# Mutations in a nanobody designed against an integrase DNA-binding domain

The surface covered by the binder combines a helical face with neighbouring strands and loops, and mixes nonpolar and charged side chains. It belongs to an integrase DNA-binding domain-containing protein from Alcaligenaceae.

Target sequence: MGFPTDLKIRTLSSDAKEQLLNDGDGLYLRVRASSKSWLYRYKSGEKQIKIGLGAYPTVTLAMARALTKEANALRAQSIHPQDAR

Starting nanobody, numbered sequentially along the chain: QVQLQESGGGLVQAGGSLRLSCAASGSDFNFYSMGWYRQAPGKQRELVAVILYQMIFYADSVKGRFTISRDNAKNTVYLQMDSLRPEDTAVYYCNARTGSGNGRNYWGQGTQVTVSS

Folding the sequences together gives this model.
Amino acid sequence: MGFPTDLKIRTLSSDAKEQLLNDGDGLYLRVRASSKSWLYRYKSGEKQIKIGLGAYPTVTLAMARALTKEANALRAQSIHPQDAR
Amino acid sequence: QVQLQESGGGLVQAGGSLRLSCAASGSDFNFYSMGWYRQAPGKQRELVAVILYQMIFYADSVKGRFTISRDNAKNTVYLQMDSLRPEDTAVYYCNARTGSGNGRNYWGQGTQVTVSS
Repeated sequence: MGFPTDLKIRTLSSDAKEQLLNDGDGLYLRVRASSKSWLYRYKSGEKQIKIGLGAYPTVTLAMARALTKEANALRAQSIHPQDAR
Repeated sequence: QVQLQESGGGLVQAGGSLRLSCAASGSDFNFYSMGWYRQAPGKQRELVAVILYQMIFYADSVKGRFTISRDNAKNTVYLQMDSLRPEDTAVYYCNARTGSGNGRNYWGQGTQVTVSS
């Protein structure tokens, strides 16, 4: 099942505890008390790789999904992302 | 409108280095993707390196030898090419993408890189 719409995301909040909501295909929304941000996660061997895609709503749900789709397509071609450093 | 201008190509001996630059002119854009493709005579255009937002991707053939970087304030992407080989000989094209959902692809006119043995 897919992640809720932008309207539902705007109403999400978490007190001091961080919540990590799964949108599928490796895209997650990290929800904190006063902020929301996007994470792209995938496995490389046994390591879990996490890449930040920016803050919601500056990076919209549609953009986060587009970035995730393109990253997954490149990884399927054995082209691996490296974190911006 | 957006125009991409490549520079830095040329003739270099195998084992040498070149640095390509590509600047977007006309207006300030927030490109979510900038990168480099190349095309050798008689071959299909292939991806070399791309920055997709905060993610960097390399073709296997250039990994470890080429480094892509980007200056968002200047809307400029760079390709540092080290340990060049004759098979890297190609026209190198800059690519940039803008817009959410229905973004546009922009291509430069290309810069020739020739690596002699």

All structures and mutational effects here are computed, not measured. Each design is compared with its parent, the best sequence up to that point.

## Design 1: Leu52Glu + Arg97Leu

Leu52 in CDR2 packs against target Leu67 and Glu70, while Arg97 in CDR3 forms a salt bridge with that glutamate. When both mutations enter the parent, predicted binding declines. No reliable pose emerges. Placing an acid beside target Glu70 while removing its positive partner is probably unfavourable.

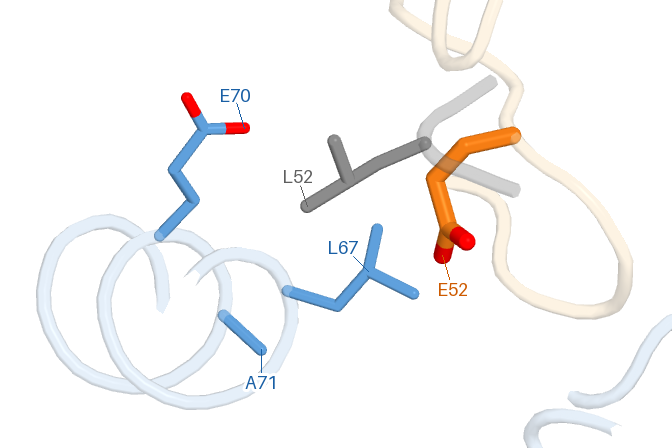
Leu52Glu laid onto the parent's pose near target Leu67, Glu70 and Ala71, with the old side chain gray, the new one orange and target residues blue. Each close-up shows one of several predicted models, with close polar atoms joined by dashes; some don't hold up in repeat predictions, and the text doesn't count them.

## Design 2: Tyr32Leu

Tyr32 in CDR1 rests on target Met63. Carrying leucine, the binder forms a stronger predicted interaction and becomes the parent. Leu32 meets target Leu67 instead, suggesting that a smaller aliphatic side chain fits this helix better.

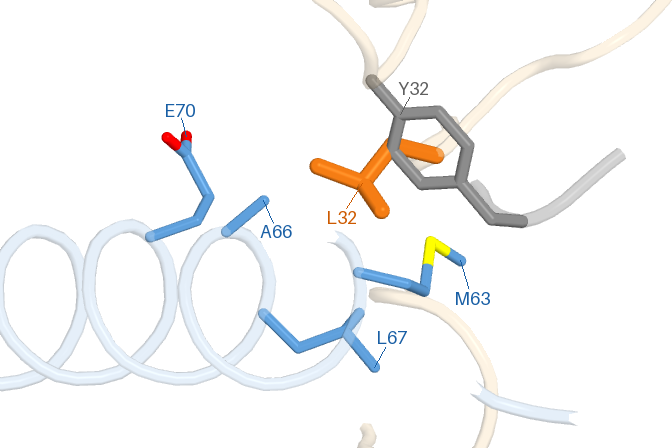
Tyr32Leu with target Met63, Ala66, Leu67 and Glu70.

## Design 3: Leu32Phe + Met55Phe + Phe57Ile

Leu32 touches target Leu67. In CDR2, Met55 lies among target Tyr40, Ile51, Leu53, Ala71 and Pro81, and Phe57 covers target Ala71, Leu74 and Ile79 through Pro81. This variant is predicted to engage the target far less strongly than the parent. Its pose is uncertain, but since all three positions stay hydrophobic, shape is the likely problem.

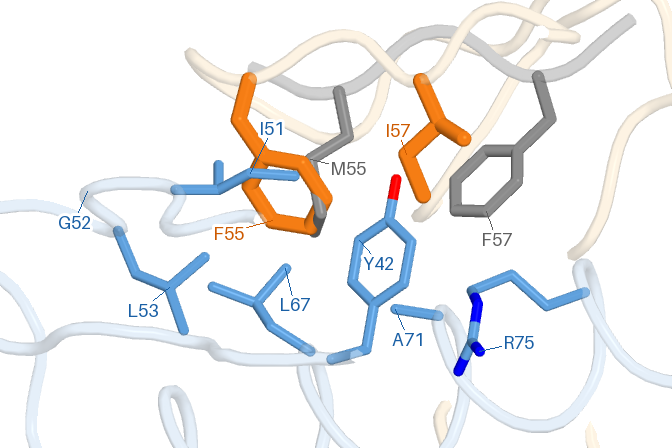
Met55Phe and Phe57Ile with target Tyr42, Ile51, Leu53, Ala71 and Arg75.

## Design 4: Tyr53Arg + Ile56Leu + Gly99Leu

In CDR2, Tyr53 contacts target Leu53, Val59, Met63 and Leu67, while Ile56 pairs backbones with target Gln82 and touches Ala84. Gly99 in CDR3 grazes target Ala66. With these mutations, predicted binding improves, giving a new parent. Arg53 keeps only target Leu67, Leu56 has no stable contact, and Leu99 reaches target Met63. That added nonpolar packing may help, though no mutation is isolated.

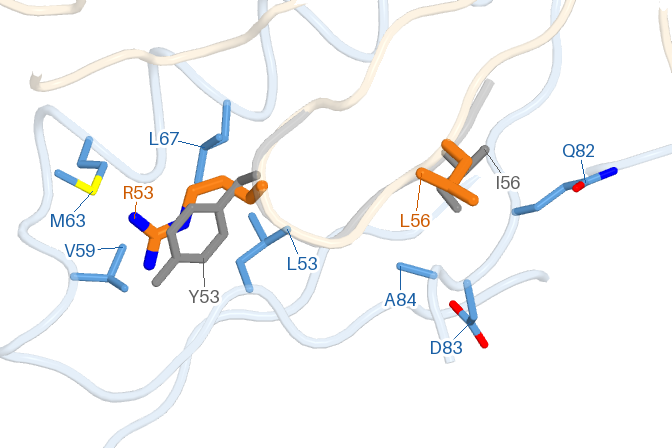
Tyr53Arg and Ile56Leu with target Leu53, Met63, Leu67, Gln82 and Ala84.

## Design 5: Gly103Leu

Gly103 in CDR3 makes no persistent target contact. With leucine here, the modelled interaction roughly matches that of the parent, which is retained. Leu103 also stays clear of the target. Elsewhere, Tyr58 gains contact with target Gln82 and Val50 loses target Leu74.

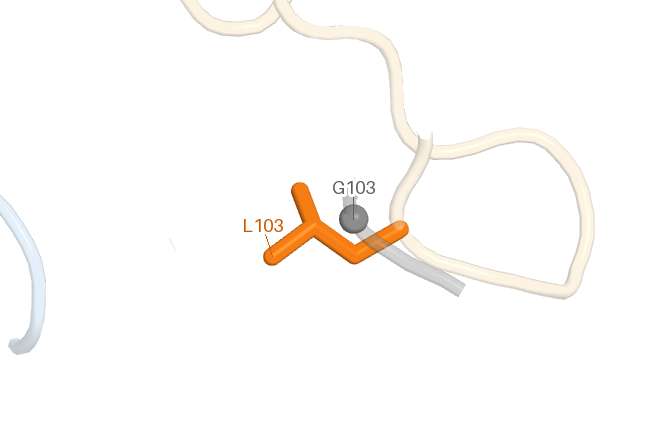
Gly103Leu, with no target residue close enough to draw.

## Design 6: Gln54Glu + Asn105Asp

Neither Gln54 in CDR2 nor Asn105 in CDR3 touches the target consistently. The variant is predicted to engage about as strongly as the parent and is not kept. Asp105 remains unengaged, while Glu54 forms a backbone-to-backbone hydrogen bond with target Ala84, which does not require an acidic side chain.

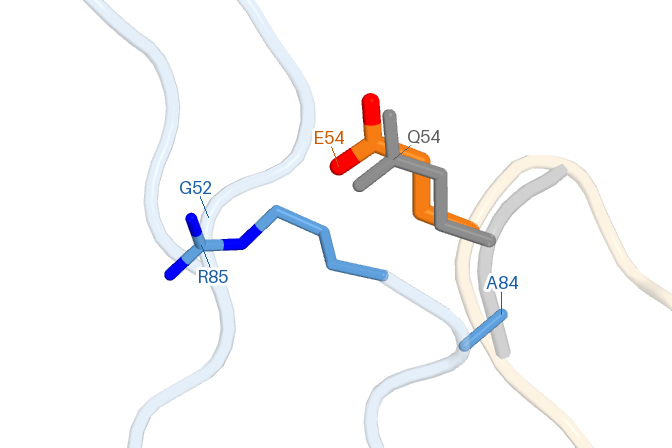
Gln54Glu with target Gly52, Ala84 and Arg85.

## Design 7: Asn102Lys

Asn102 in CDR3 lacks a regular partner on the target. When lysine is introduced, predicted binding holds steady and the parent stays. Lys102 finds no partner either, so its charge probably has little to act on.

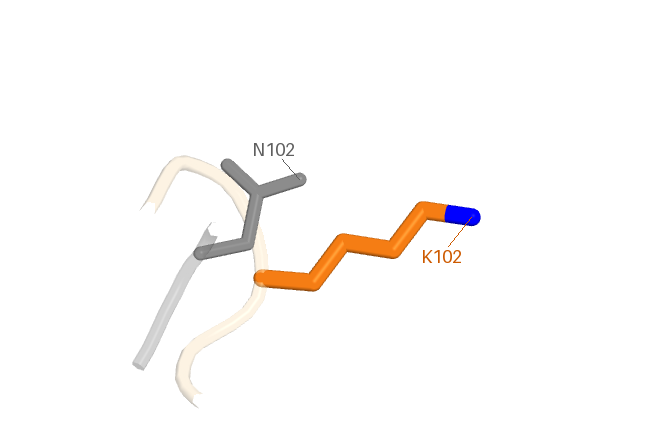
Asn102Lys, with no target residue within drawing range.

## Design 8: Ser33Val + Val50Ala + Arg53Gln

Ser33 in CDR1 brushes target Glu70, while in CDR2 Val50 meets target Leu74 and Arg53 meets target Leu67. Carrying these mutations, the binder forms a weaker predicted interaction. Val33 and Gln53 keep the earlier contacts, but Ala50 falls short of target Leu74. That loss may contribute, although design 5 tolerates it.

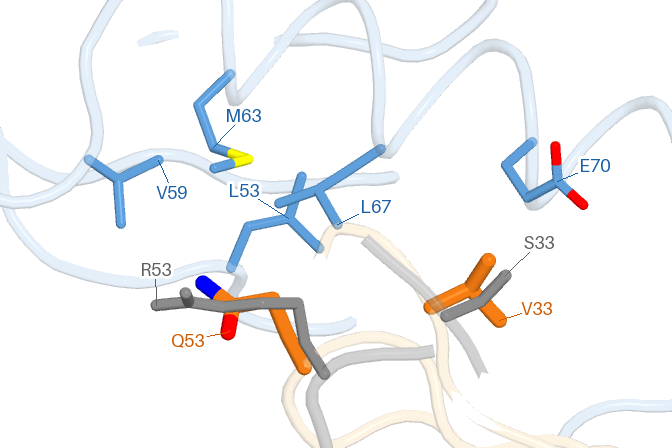
Arg53Gln and Ser33Val with target Leu53, Met63, Leu67 and Glu70.

## Design 9: Ser33Thr + Gly103Leu

Ser33 lies at the edge of target Glu70, and Gly103 is off the interface. This variant is predicted to engage more strongly and becomes the parent. Direct contacts at both positions are unchanged, but Leu32 trades target Glu70 for Met63, and Arg53 gains a hydrogen bond to the backbone of target Leu53. Since Gly103Leu alone is neutral, Thr33 appears to matter, perhaps by adjusting the loops.

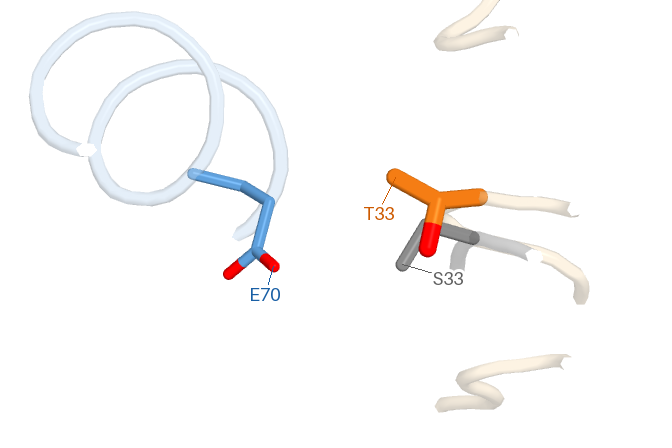
Ser33Thr beside target Glu70.

## Design 10: Phe31Ser + Leu52Asn + Tyr58Leu

Phe31 in CDR1 skims target Met63, Leu52 sits on target Leu67, Glu70 and Ala71, and Tyr58 in CDR2 touches target Gln82. When these mutations are introduced, predicted binding declines sharply. No dependable pose remains. As in design 1, a polar residue at 52 may be poorly suited to the helix's nonpolar patch.

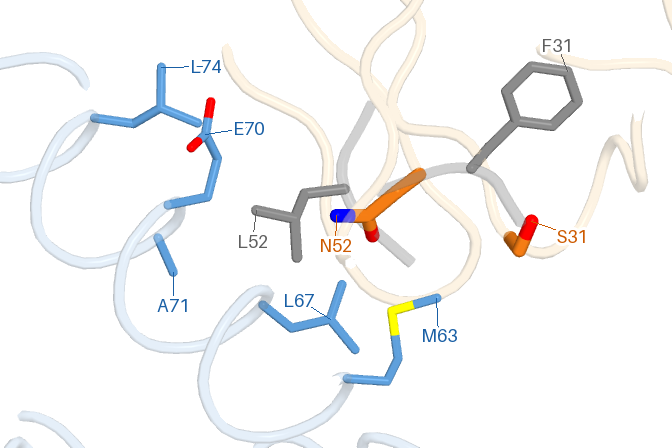
Leu52Asn and Phe31Ser laid onto the parent's pose near target Met63, Leu67, Glu70 and Ala71.

## Design 11: Tyr58Leu + Leu99Pro

Tyr58 leans on target Gln82, and Leu99 on target Met63. With both replaced, the modelled interaction is weaker than the parent's. Leu58 loses its contact and Pro99 shifts to target Leu67. Phe31 gains target Met63 and Thr33 hydrogen-bonds to target Glu70, but Leu32 leaves the helix, possibly displaced by the proline.

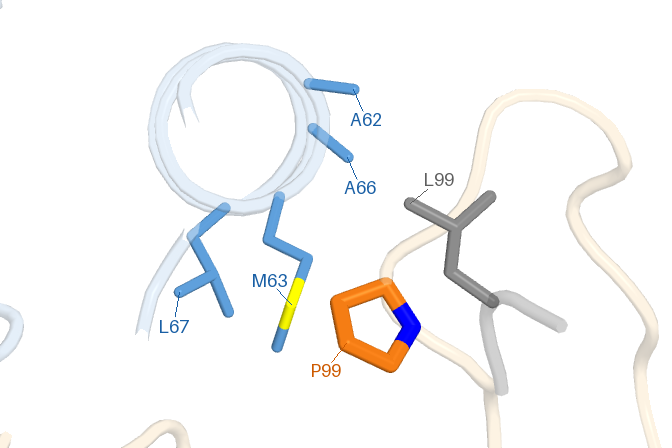
Leu99Pro with target Ala62, Met63, Ala66 and Leu67.

## Design 12: Asp28Ile + Thr98Val

Asp28 in CDR1 and Thr98 in CDR3 have no lasting target contacts. The variant is predicted to engage more strongly and is carried forward. Neither new residue contacts the target, while Leu32 regains target Glu70 and Phe57 loses target Ala71. These shifts do not clearly explain the gain.

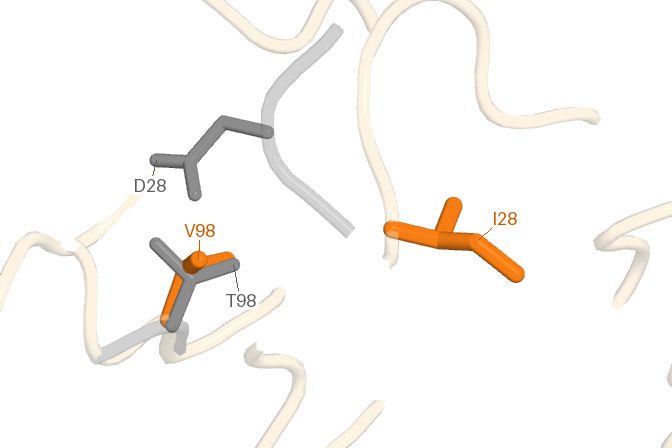
Asp28Ile and Thr98Val, with the parent laid onto the new pose and no target residue close enough to draw.

## Design 13: Asn30Phe + Gln54Glu

Asn30 in CDR1 just reaches target Met63, and Gln54 now rests on target Ile51 and Ala84. With these mutations, predicted binding improves, giving a new parent. Phe30 packs against target Thr58 and Met63 as Leu32 releases the latter, and Glu54 pairs backbones with target Ala84. Given the neutral design 6, the new ring is the likelier contributor, though it is untested alone.

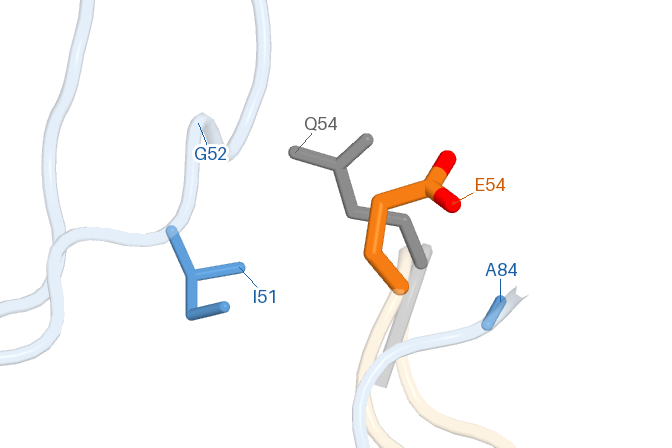
Gln54Glu with target Ile51, Gly52 and Ala84.

## Design 14: Arg97Tyr

Arg97 both packs against target Glu70 and forms a salt bridge with it. Carrying tyrosine, the binder forms a weaker predicted interaction. Tyr97 preserves the packing but not the charge pairing, which is the probable cost. Leu32 also loses target Glu70, while Val50 picks up target Leu74.

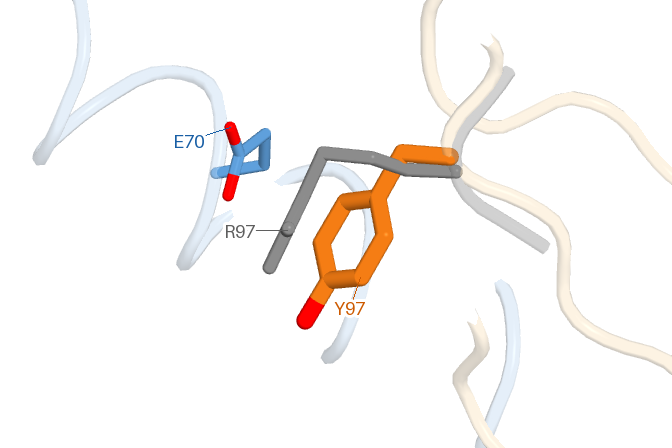
Arg97Tyr beside target Glu70.

## Design 15: Phe31Leu + Arg104Tyr

Phe31 lightly touches target Met63 and Leu67, whereas Arg104 in CDR3 has no stable contact. The variant is predicted to engage less strongly than the parent. Neither replacement reaches the target. The ring at 31 may support the helix contacts, or the lost charge may matter indirectly.

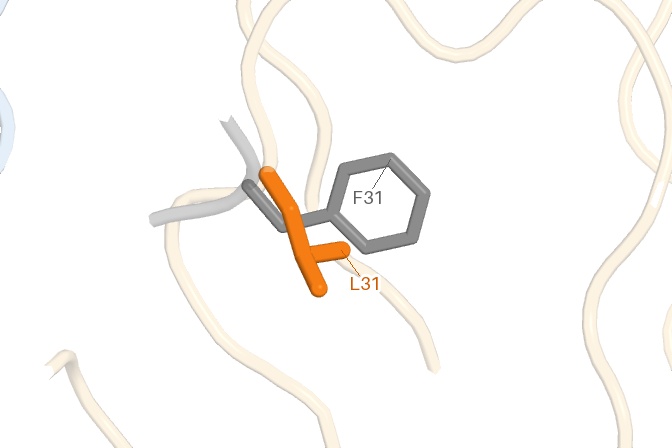
Phe31Leu, with no target residue near enough to draw.

## Design 16: Phe31Arg + Arg53Phe

Phe31 borders target Met63 and Leu67, and Arg53 lies against target Leu53, hydrogen-bonding to its backbone. When both are exchanged, predicted binding declines steeply. Arg31 makes no steady contact, Phe53 packs on target Gly52 and Leu53, and Met55 loses target Tyr42. Unlike arginine or the starting tyrosine, phenylalanine has no side-chain donor for that hydrogen bond, which may explain part of the drop.

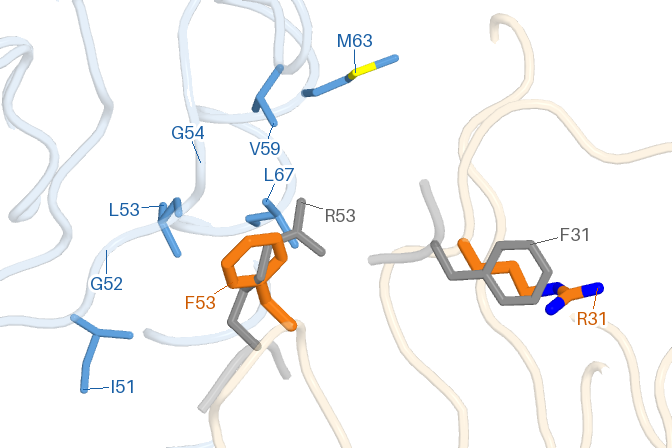
Arg53Phe and Phe31Arg with target Gly52, Leu53, Met63 and Leu67.

## Design 17: Phe30His + Leu56Lys

Phe30 covers target Thr58 and Met63, while Leu56 now pairs backbones with target Gln82 and packs on Gln82 and Ala84. With these mutations, the modelled interaction is weaker. His30 only grazes target Met63, which Leu32 regains, and Lys56 keeps just the backbone bond. Reduced nonpolar packing at either site could be responsible.

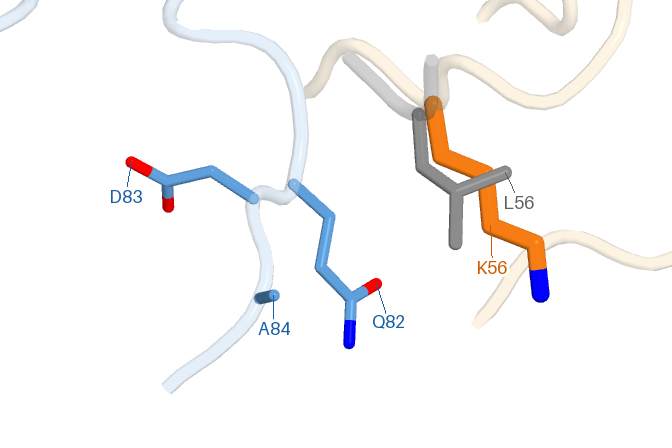
Leu56Lys with target Gln82, Asp83 and Ala84.

## Design 18: Leu52Arg + Phe57Leu + Leu103Arg

Leu52 contacts target Leu67, Glu70 and Ala71, Phe57 spans target Leu74, Arg75, Ile79 and Pro81, and Leu103 now brushes target Glu70. The variant is predicted to engage far less strongly than the parent. It cannot be placed with confidence. A bulky charge at 52 and a missing ring at 57 may both disrupt the central packing.

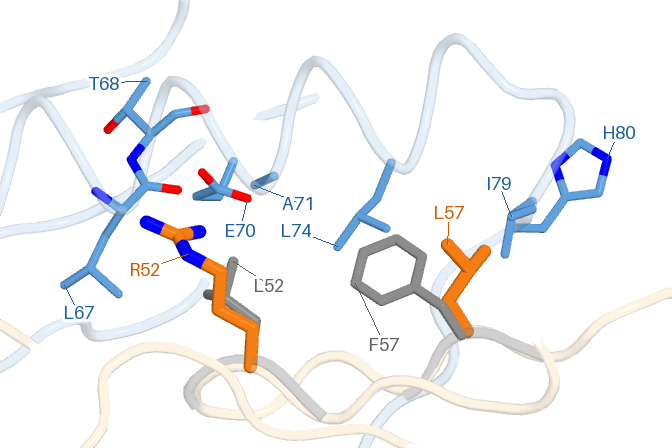
Phe57Leu and Leu52Arg laid onto the parent's pose near target Leu67, Glu70, Ala71, Leu74 and Ile79.

## The resulting binder

Design 13 is the best overall, combining the mutations of designs 2, 4, 9, 12 and 13. Its interface is modelled with confidence, and its predicted binding is far better than that of the starting nanobody.

Final sequence: QVQLQESGGGLVQAGGSLRLSCAASGSIFFFLTMGWYRQAPGKQRELVAVILREMLFYADSVKGRFTISRDNAKNTVYLQMDSLRPEDTAVYYCNARVLSGNLRNYWGQGTQVTVSS

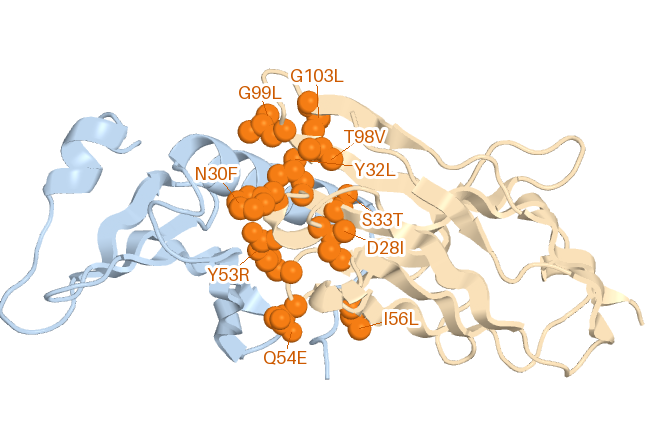
The whole final complex, with the target pale blue, the binder pale orange and side chains that differ from the start as orange spheres.

## What the target asks of a binder

The predictions favor nonpolar coverage of the target helix from Met63 to Leu74. Binder Leu32 and Leu52 sit on target Leu67, with leucine preferred to tyrosine at 32. Binder Phe29 and Phe30 extend the coverage toward target Thr58, and Leu99 meets target Ala62. Flexible Met55 fits among target Tyr40, Tyr42, Ile51, Ala71 and Pro81, while aromatic Phe57 spans target Leu74 to Pro81.

Among polar contacts, the models favor a positive residue at binder position 97 opposite target Glu70, and a long hydrogen-bond donor at 53 for the backbone of target Leu53. The binder's backbone at 54 and 56 pairs with target Ala84 and Gln82, and a small threonine at 33 may help indirectly.

The predictions argue against polar or charged residues at binder position 52, proline at 99, a reshaped side chain at 55, and removal of the rings at 31, 57 and 58. These cautions come from combined mutations, so they are less certain than the preferences for Leu32 and Arg97, each tested alone.